Designing a nanobody against a DUF3107 domain-containing protein

The target is the DUF3107 domain-containing protein of Canibacter zhoujuaniae: MEIRVGIRNNPSVISFESSESAAAIKDQLTSALNSGEKVVSLKDDKGREIVIVVEAITHIEIGADQPRKVGFIN

The starting nanobody, numbered sequentially along its chain: QVQLVESGGGSVQAGGSLRLSCAASGYVSLINTLGWFRQAPGKEREGVAALDTRDGSTYYADSVKGRFTVSLDNAKNTVYLQMNSLKPEDTALYYCAASVFNADDPLDPSEYEYWGQGTQVTVSA

All structures and binding effects here are computed with a model, not measured.

Does L30I leave the nanobody with less affinity than the starting design? Prediction: no, it retains about the same. The mutation swaps one greasy CDR1 side chain for its isomer. The model cannot confidently place either version on the target, and the starting design remains the current lead.

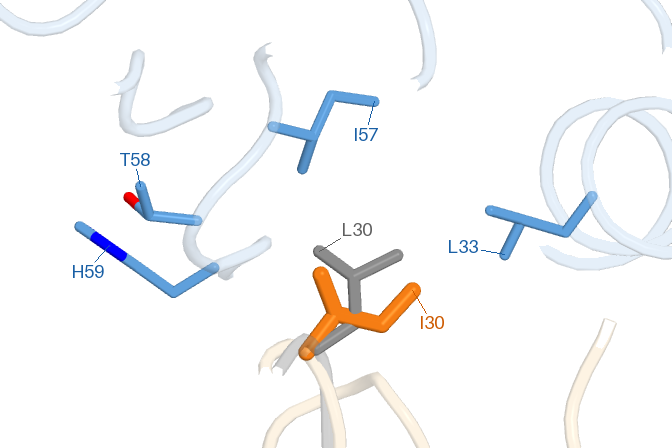
L30I near target L33, I57, T58 and H59, with the old side chain gray, the new one orange and target residues blue. The close-ups each come from a single predicted structure, whose polar contacts are dashed; the text follows the consensus of the predictions, so the two can differ.

How does N102T affect the thermodynamic favourability of binding? Prediction: it goes down. This CDR3 position trades an amide for a shorter, branched alcohol. Neither design has a reliable pose, so contacts cannot explain the drop.

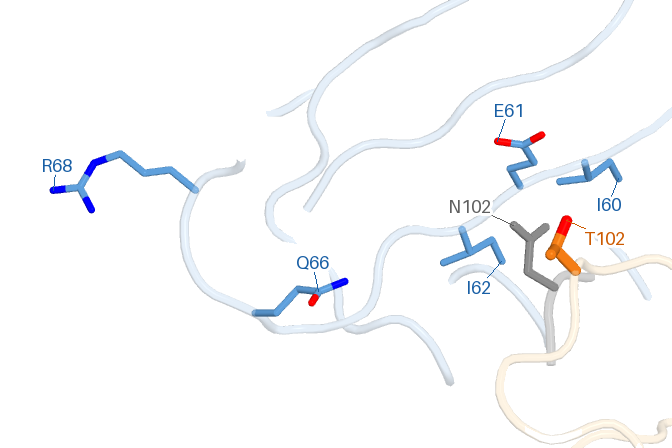
N102T near target I60, E61 and I62.

How would you rate N32F+V100L+Y114I as a modification? Prediction: harmful, most likely. The candidate adds a ring in CDR1, while in CDR3 it lengthens one side chain and removes a phenol. Its placement stays uncertain, and no single mutation can be blamed.

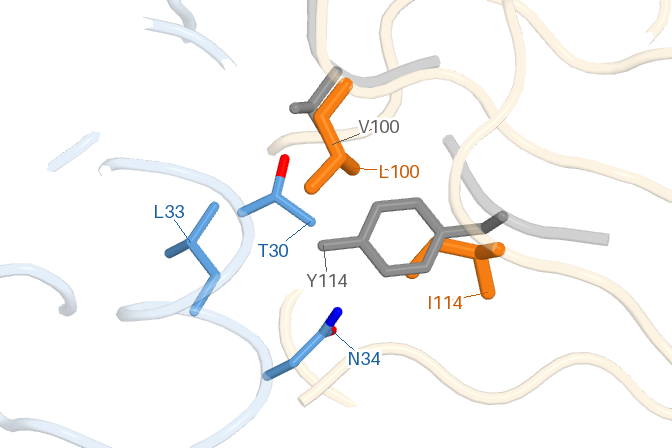
Y114I and V100L near target T30, L33 and N34.

Is the F101V+N102S candidate a stronger binder? Prediction: no, it is weaker. Both CDR3 side chains shrink, leaving less surface to offer a partner, though without a settled pose that explanation is only a guess.

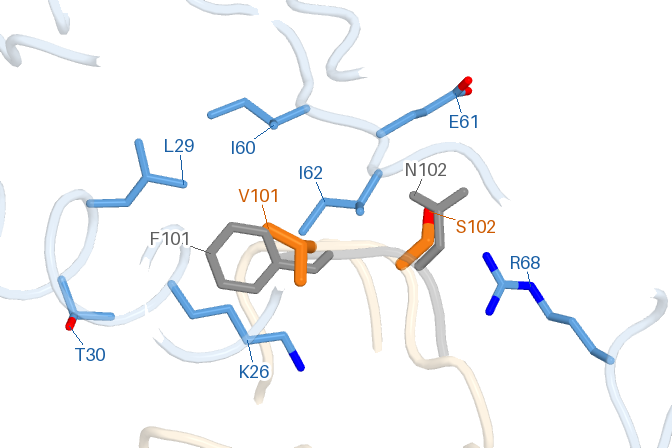
F101V and N102S near target K26, L29, I60, E61 and I62.

Does R54Y+Y59D+E113F improve binding? Prediction: no, it makes binding worse. CDR2 loses a positive charge and gains a negative one, while CDR3 exchanges an acid for a ring. Again there are no dependable contacts to interpret, and the starting design stays in front.

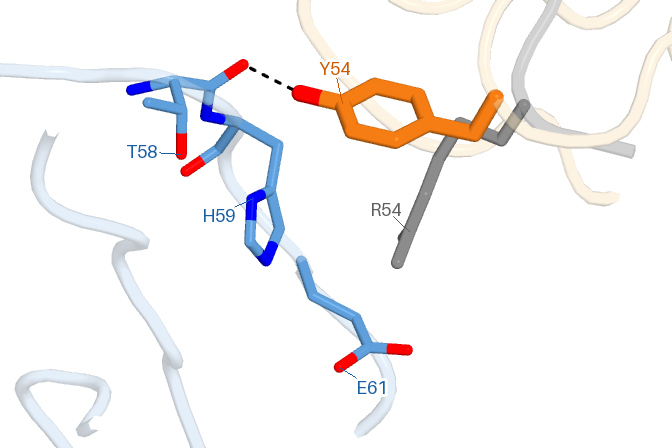
R54Y near target T58, H59 and E61.

Does L30I+V100I+E113Q retain less affinity than the current lead? Prediction: no, it holds more, and it becomes the new lead. A credible pose now appears. Binder I30 rests against target L33 and I57, a natural hydrophobic match. In CDR3, Q113 lies against T30 on a target helix, while I100 only grazes target T30, L33 and I60. Since L30I alone made little difference, the gain probably needs at least one of the CDR3 mutations.

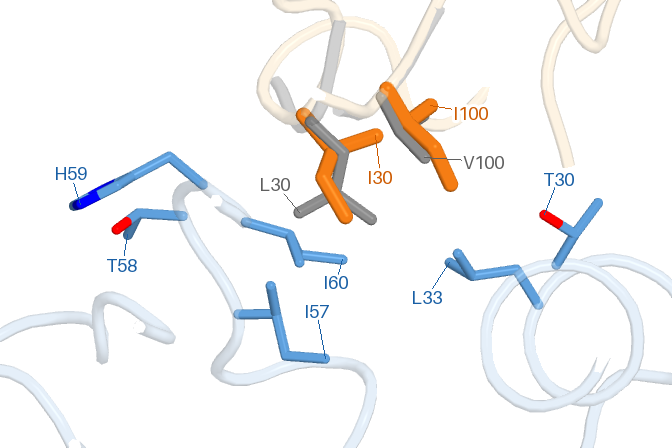
L30I and V100I near target T30, L33, I57 and I60.

What does I30S+R54K+F101D do to the favourability of binding? Prediction: it falls sharply. In the lead, binder I30 covers target L33 and I57, and binder R54 leans on target H59. Binder F101 sits among target K26, L29, I60 and I62, between helix and strand. The candidate has no convincing pose, plausibly because serine and a charged aspartate are poor partners for these largely greasy surfaces.

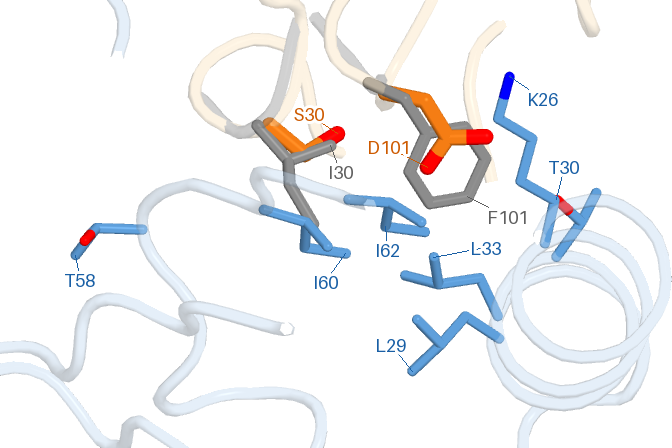
F101D and I30S, overlaid on the lead's pose, near target K26, L29, L33, I60 and I62.

How does Y27F rate? Prediction: neutral, most likely. The CDR1 tyrosine packs against target L33 and E55. Phenylalanine keeps both and also reaches target V54 as the pose shifts. The hydroxyl seems dispensable here, but removing it brings no clear gain, and the lead is unchanged.

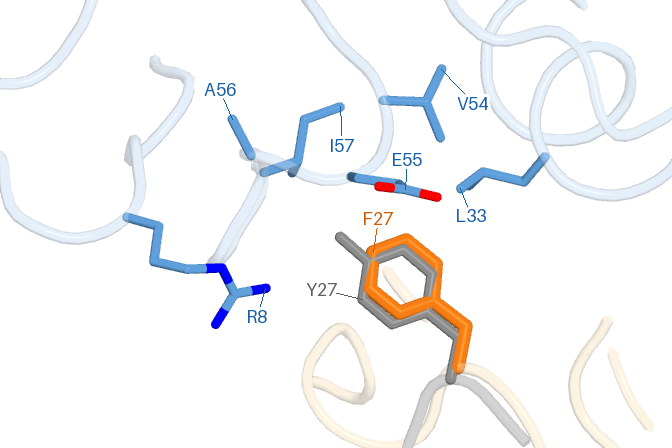
Y27F near target L33, V54, E55 and I57.

Does I100V+F101V make a stronger binder? Prediction: no, a far weaker one, and the pose becomes uncertain. Binder I100 has only glancing contact with the target, whereas F101 spans target K26, L29, I60 and I62. Valine may be too short to fill the ring's place, although the loss of I100 could also contribute.

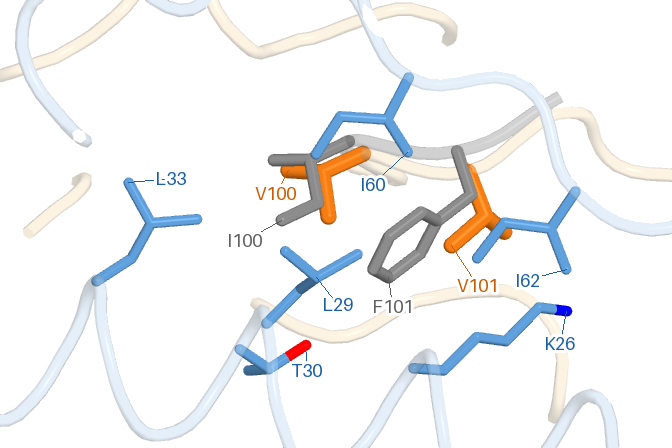
F101V and I100V, overlaid on the lead's pose, near target K26, L29, L33, I60 and I62.

Is binding improved by I30W+T33W+D55Y? Prediction: no, it is roughly neutral. Binder W30 keeps isoleucine's contacts with target L33 and I57, extends to L29, V54 and I60, and hydrogen-bonds to the V54 backbone. Binder positions 33 and 55 make no lasting contact before or after. Elsewhere, binder S29 bonds to the target I57 backbone, and binder I100 and Y114 settle against target L33. There is apparently room for a large ring, but the extra contacts yield no advantage and the lead stands.

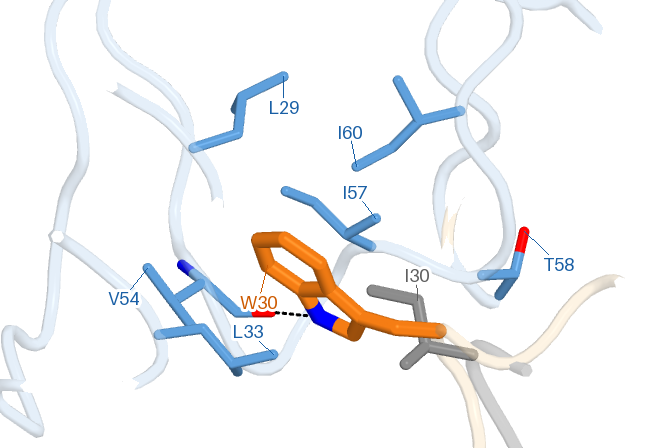
I30W near target L29, L33, V54, I57 and I60.

Does the N32Y candidate keep less affinity than the current lead? Prediction: no, it has more, and it takes over as lead. The CDR1 asparagine has no steady partner. Tyrosine lies along the target strand at H59, I60 and E61 and hydrogen-bonds to E61, while binder Q1 gains a backbone hydrogen bond to target N34. This single mutation suggests that the strand suits a long, flat side chain with a polar tip.

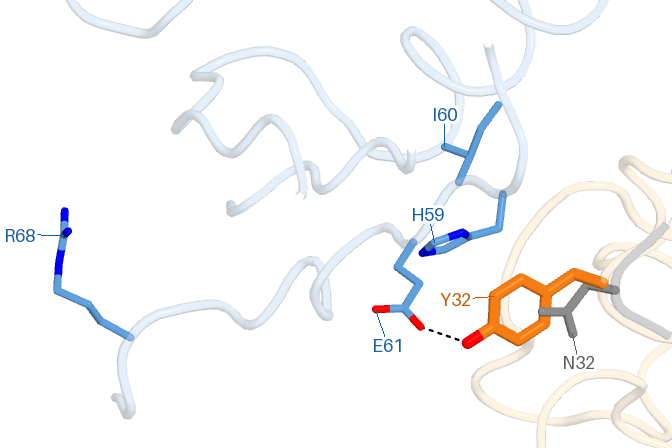
N32Y near target H59, I60 and E61.

How is the favourability of binding affected by Y32F+I100P+Y114T? Prediction: it drops steeply, and no trustworthy pose remains. Phenylalanine lacks the hydroxyl that binder Y32 offers target E61. Proline constrains the CDR3 backbone where I100 brushes the target, and threonine replaces binder Y114, which packs against and hydrogen-bonds to target N34. Any of these could be responsible.

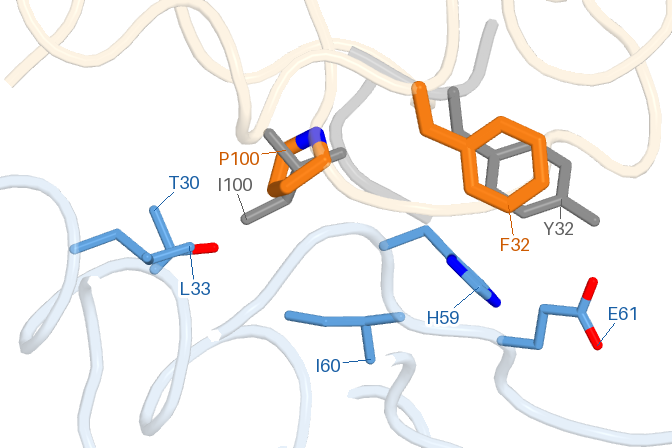
Y32F and I100P near target T30, L33, H59, I60 and E61.

How would you rate Y27F+T33V? Prediction: beneficial, most likely, and both mutations are carried forward. In the lead that carries Y32, binder Y27 touches target L33 and hydrogen-bonds to the backbone of target V54 and I57. F27 gives up those bonds and packs against target L33, V54 and E55. Binder position 33 has no stable target contact as threonine or valine. Because Y27F alone was neutral earlier, the gain may come from an indirect effect of V33 or from the changed background; the contacts do not settle it.

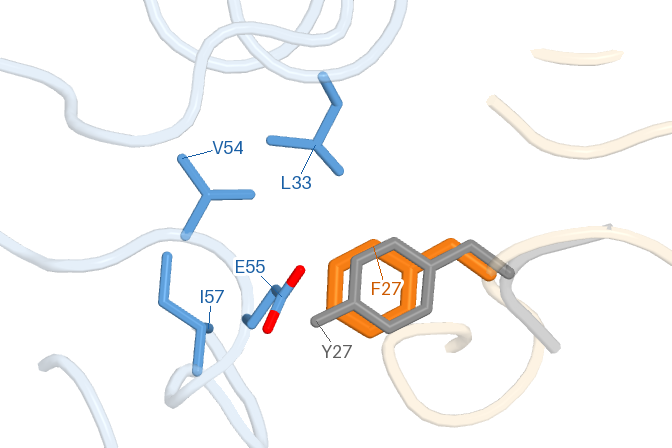
Y27F near target L33, V54, E55 and I57.

Is I30D+Y32M+F101P a stronger binder? Prediction: no, it is much weaker, and the model can no longer place it reliably. Aspartate brings a charge to the binder position that covered target L33 and I57. Methionine cannot reproduce tyrosine's hydrogen bond to target E61, and proline removes the ring lying against target L29, I60 and I62. The damage may well be shared.

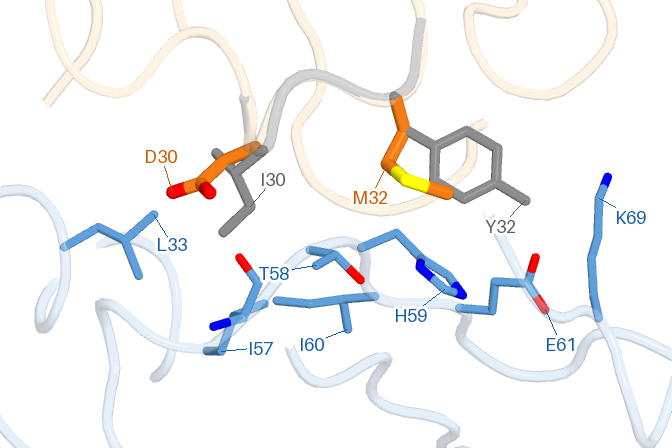
I30D and Y32M, overlaid on the lead's pose, near target L33, I57, H59 and E61.

Does Q113L improve binding? Prediction: no, it makes binding much worse. Binder Q113 packs against target T30, which leucine hardly reaches. Binder F27 also loses its packing with target V54, and binder Y114 its packing with target N34, although binder Q1 now rests on N34. Glutamine's reach and polar end may suit this spot better than a branched hydrocarbon, with effects that spread across the interface.

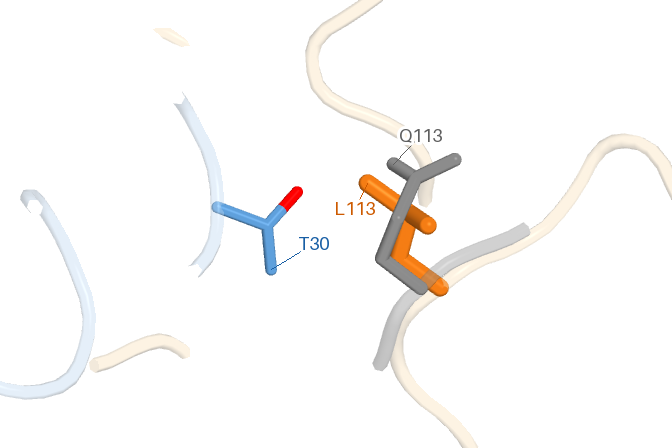
Q113L near target T30.

Does E111Y+Y114T retain less affinity than the current lead? Prediction: yes, far less. In CDR3, E111 forms a salt bridge with target K26, whereas the uncharged tyrosine only skims that lysine. Binder Y114 packs against and hydrogen-bonds to target N34, whereas the short threonine finds no steady partner. Both polar links to this helix disappear together, so their separate worth is unknown.

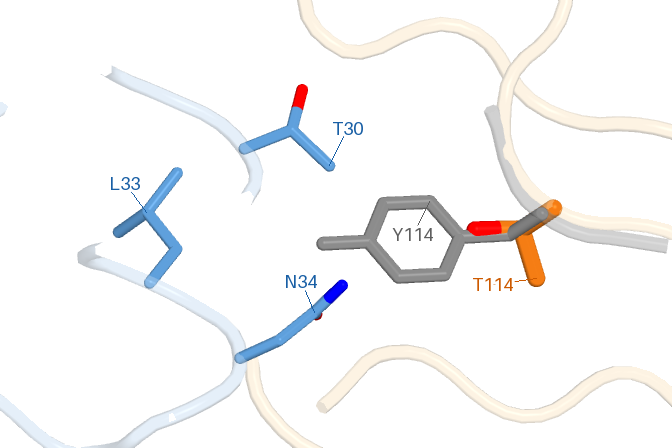
Y114T near target T30, L33 and N34.

What happens to the favourability of binding with Y32F+F101L? Prediction: it goes down greatly, and the pose is no longer well defined. Both mutations look conservative. Yet the first removes the hydroxyl available to target E61, and the second puts a smaller, nonplanar side chain among target K26, L29, I60 and I62. Hydrophobicity alone appears insufficient at one or both positions.

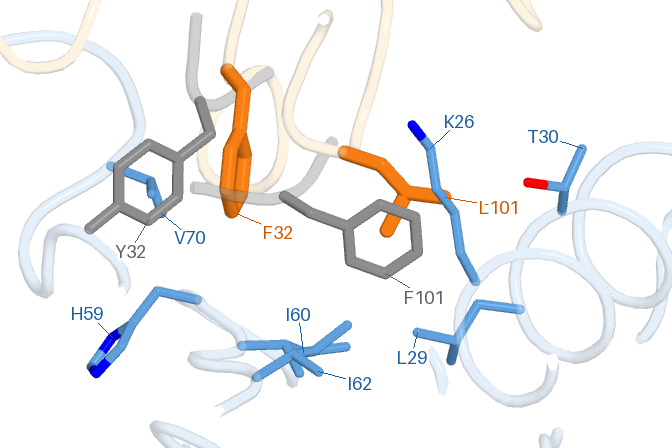
F101L and Y32F near target K26, L29, H59, I60 and I62.

How does I30L+Q113M rate as a modification? Prediction: harmful, most likely, so the lead is kept. Binder L30 retains isoleucine's contacts with target L33 and I57 and adds T58, while binder M113 packs against target T30 as glutamine does. The contacts do not account for the decline, though losing glutamine's amide is a possible cause.

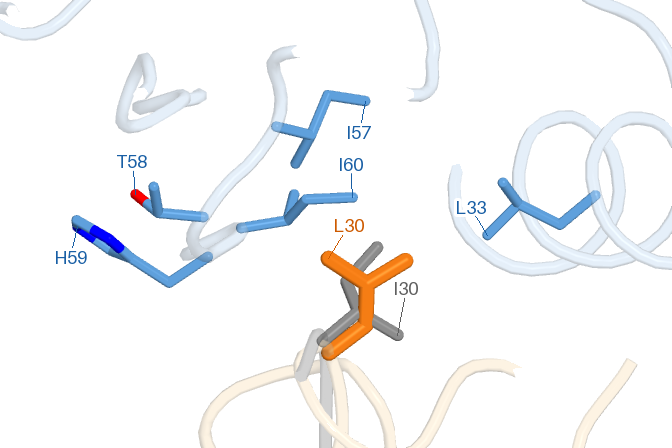
I30L near target L33, I57 and T58.

The best design overall carries Y27F+L30I+N32Y+T33V+V100I+E113Q. It is predicted to bind far better than the starting nanobody, with a moderately confident interface.

Its sequence is: QVQLVESGGGSVQAGGSLRLSCAASGFVSIIYVLGWFRQAPGKEREGVAALDTRDGSTYYADSVKGRFTVSLDNAKNTVYLQMNSLKPEDTALYYCAASIFNADDPLDPSEYQYWGQGTQVTVSA

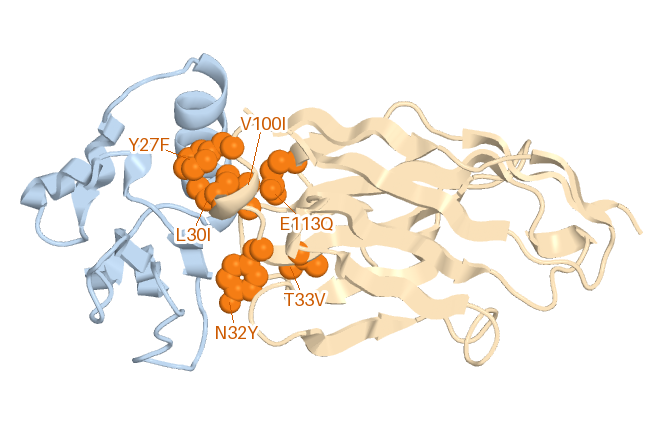
The final complex, with the target pale blue, the binder pale orange and side chains that differ from the start as orange spheres.

The predictions favor a binder that covers the hydrophobic surface between the target's helices and strand and makes polar contacts around it. In CDR1, F27 and I30 meet target L33, with F27 also on target V54 and E55 and I30 on target I57. Tryptophan seems tolerated at binder position 30. In CDR3, the F101 ring lies among target K26, L29, I60 and I62. Every candidate replacing it fares worse, though each also carries other mutations.

Along the target strand, the predictions favor tyrosine at binder position 32, packing on target H59 and hydrogen-bonding to E61. Binder R54 also rests on target H59, and binder N102 packs on target E61 and bonds to the I62 backbone. Along the helix, they favor the acid E111 opposite target K26, Q113 against target T30, and Y114 reaching target N34. Single mutations give the clearest support to Y32 and Q113.

The predictions argue against leucine at binder position 113. Less directly, they discourage small polar or charged side chains at 30, smaller ones at 101 and 114, proline at 100 or 101, and loss of the Y32 hydroxyl or the E111 charge. Added bulk and extra contacts do not by themselves bring a predicted gain.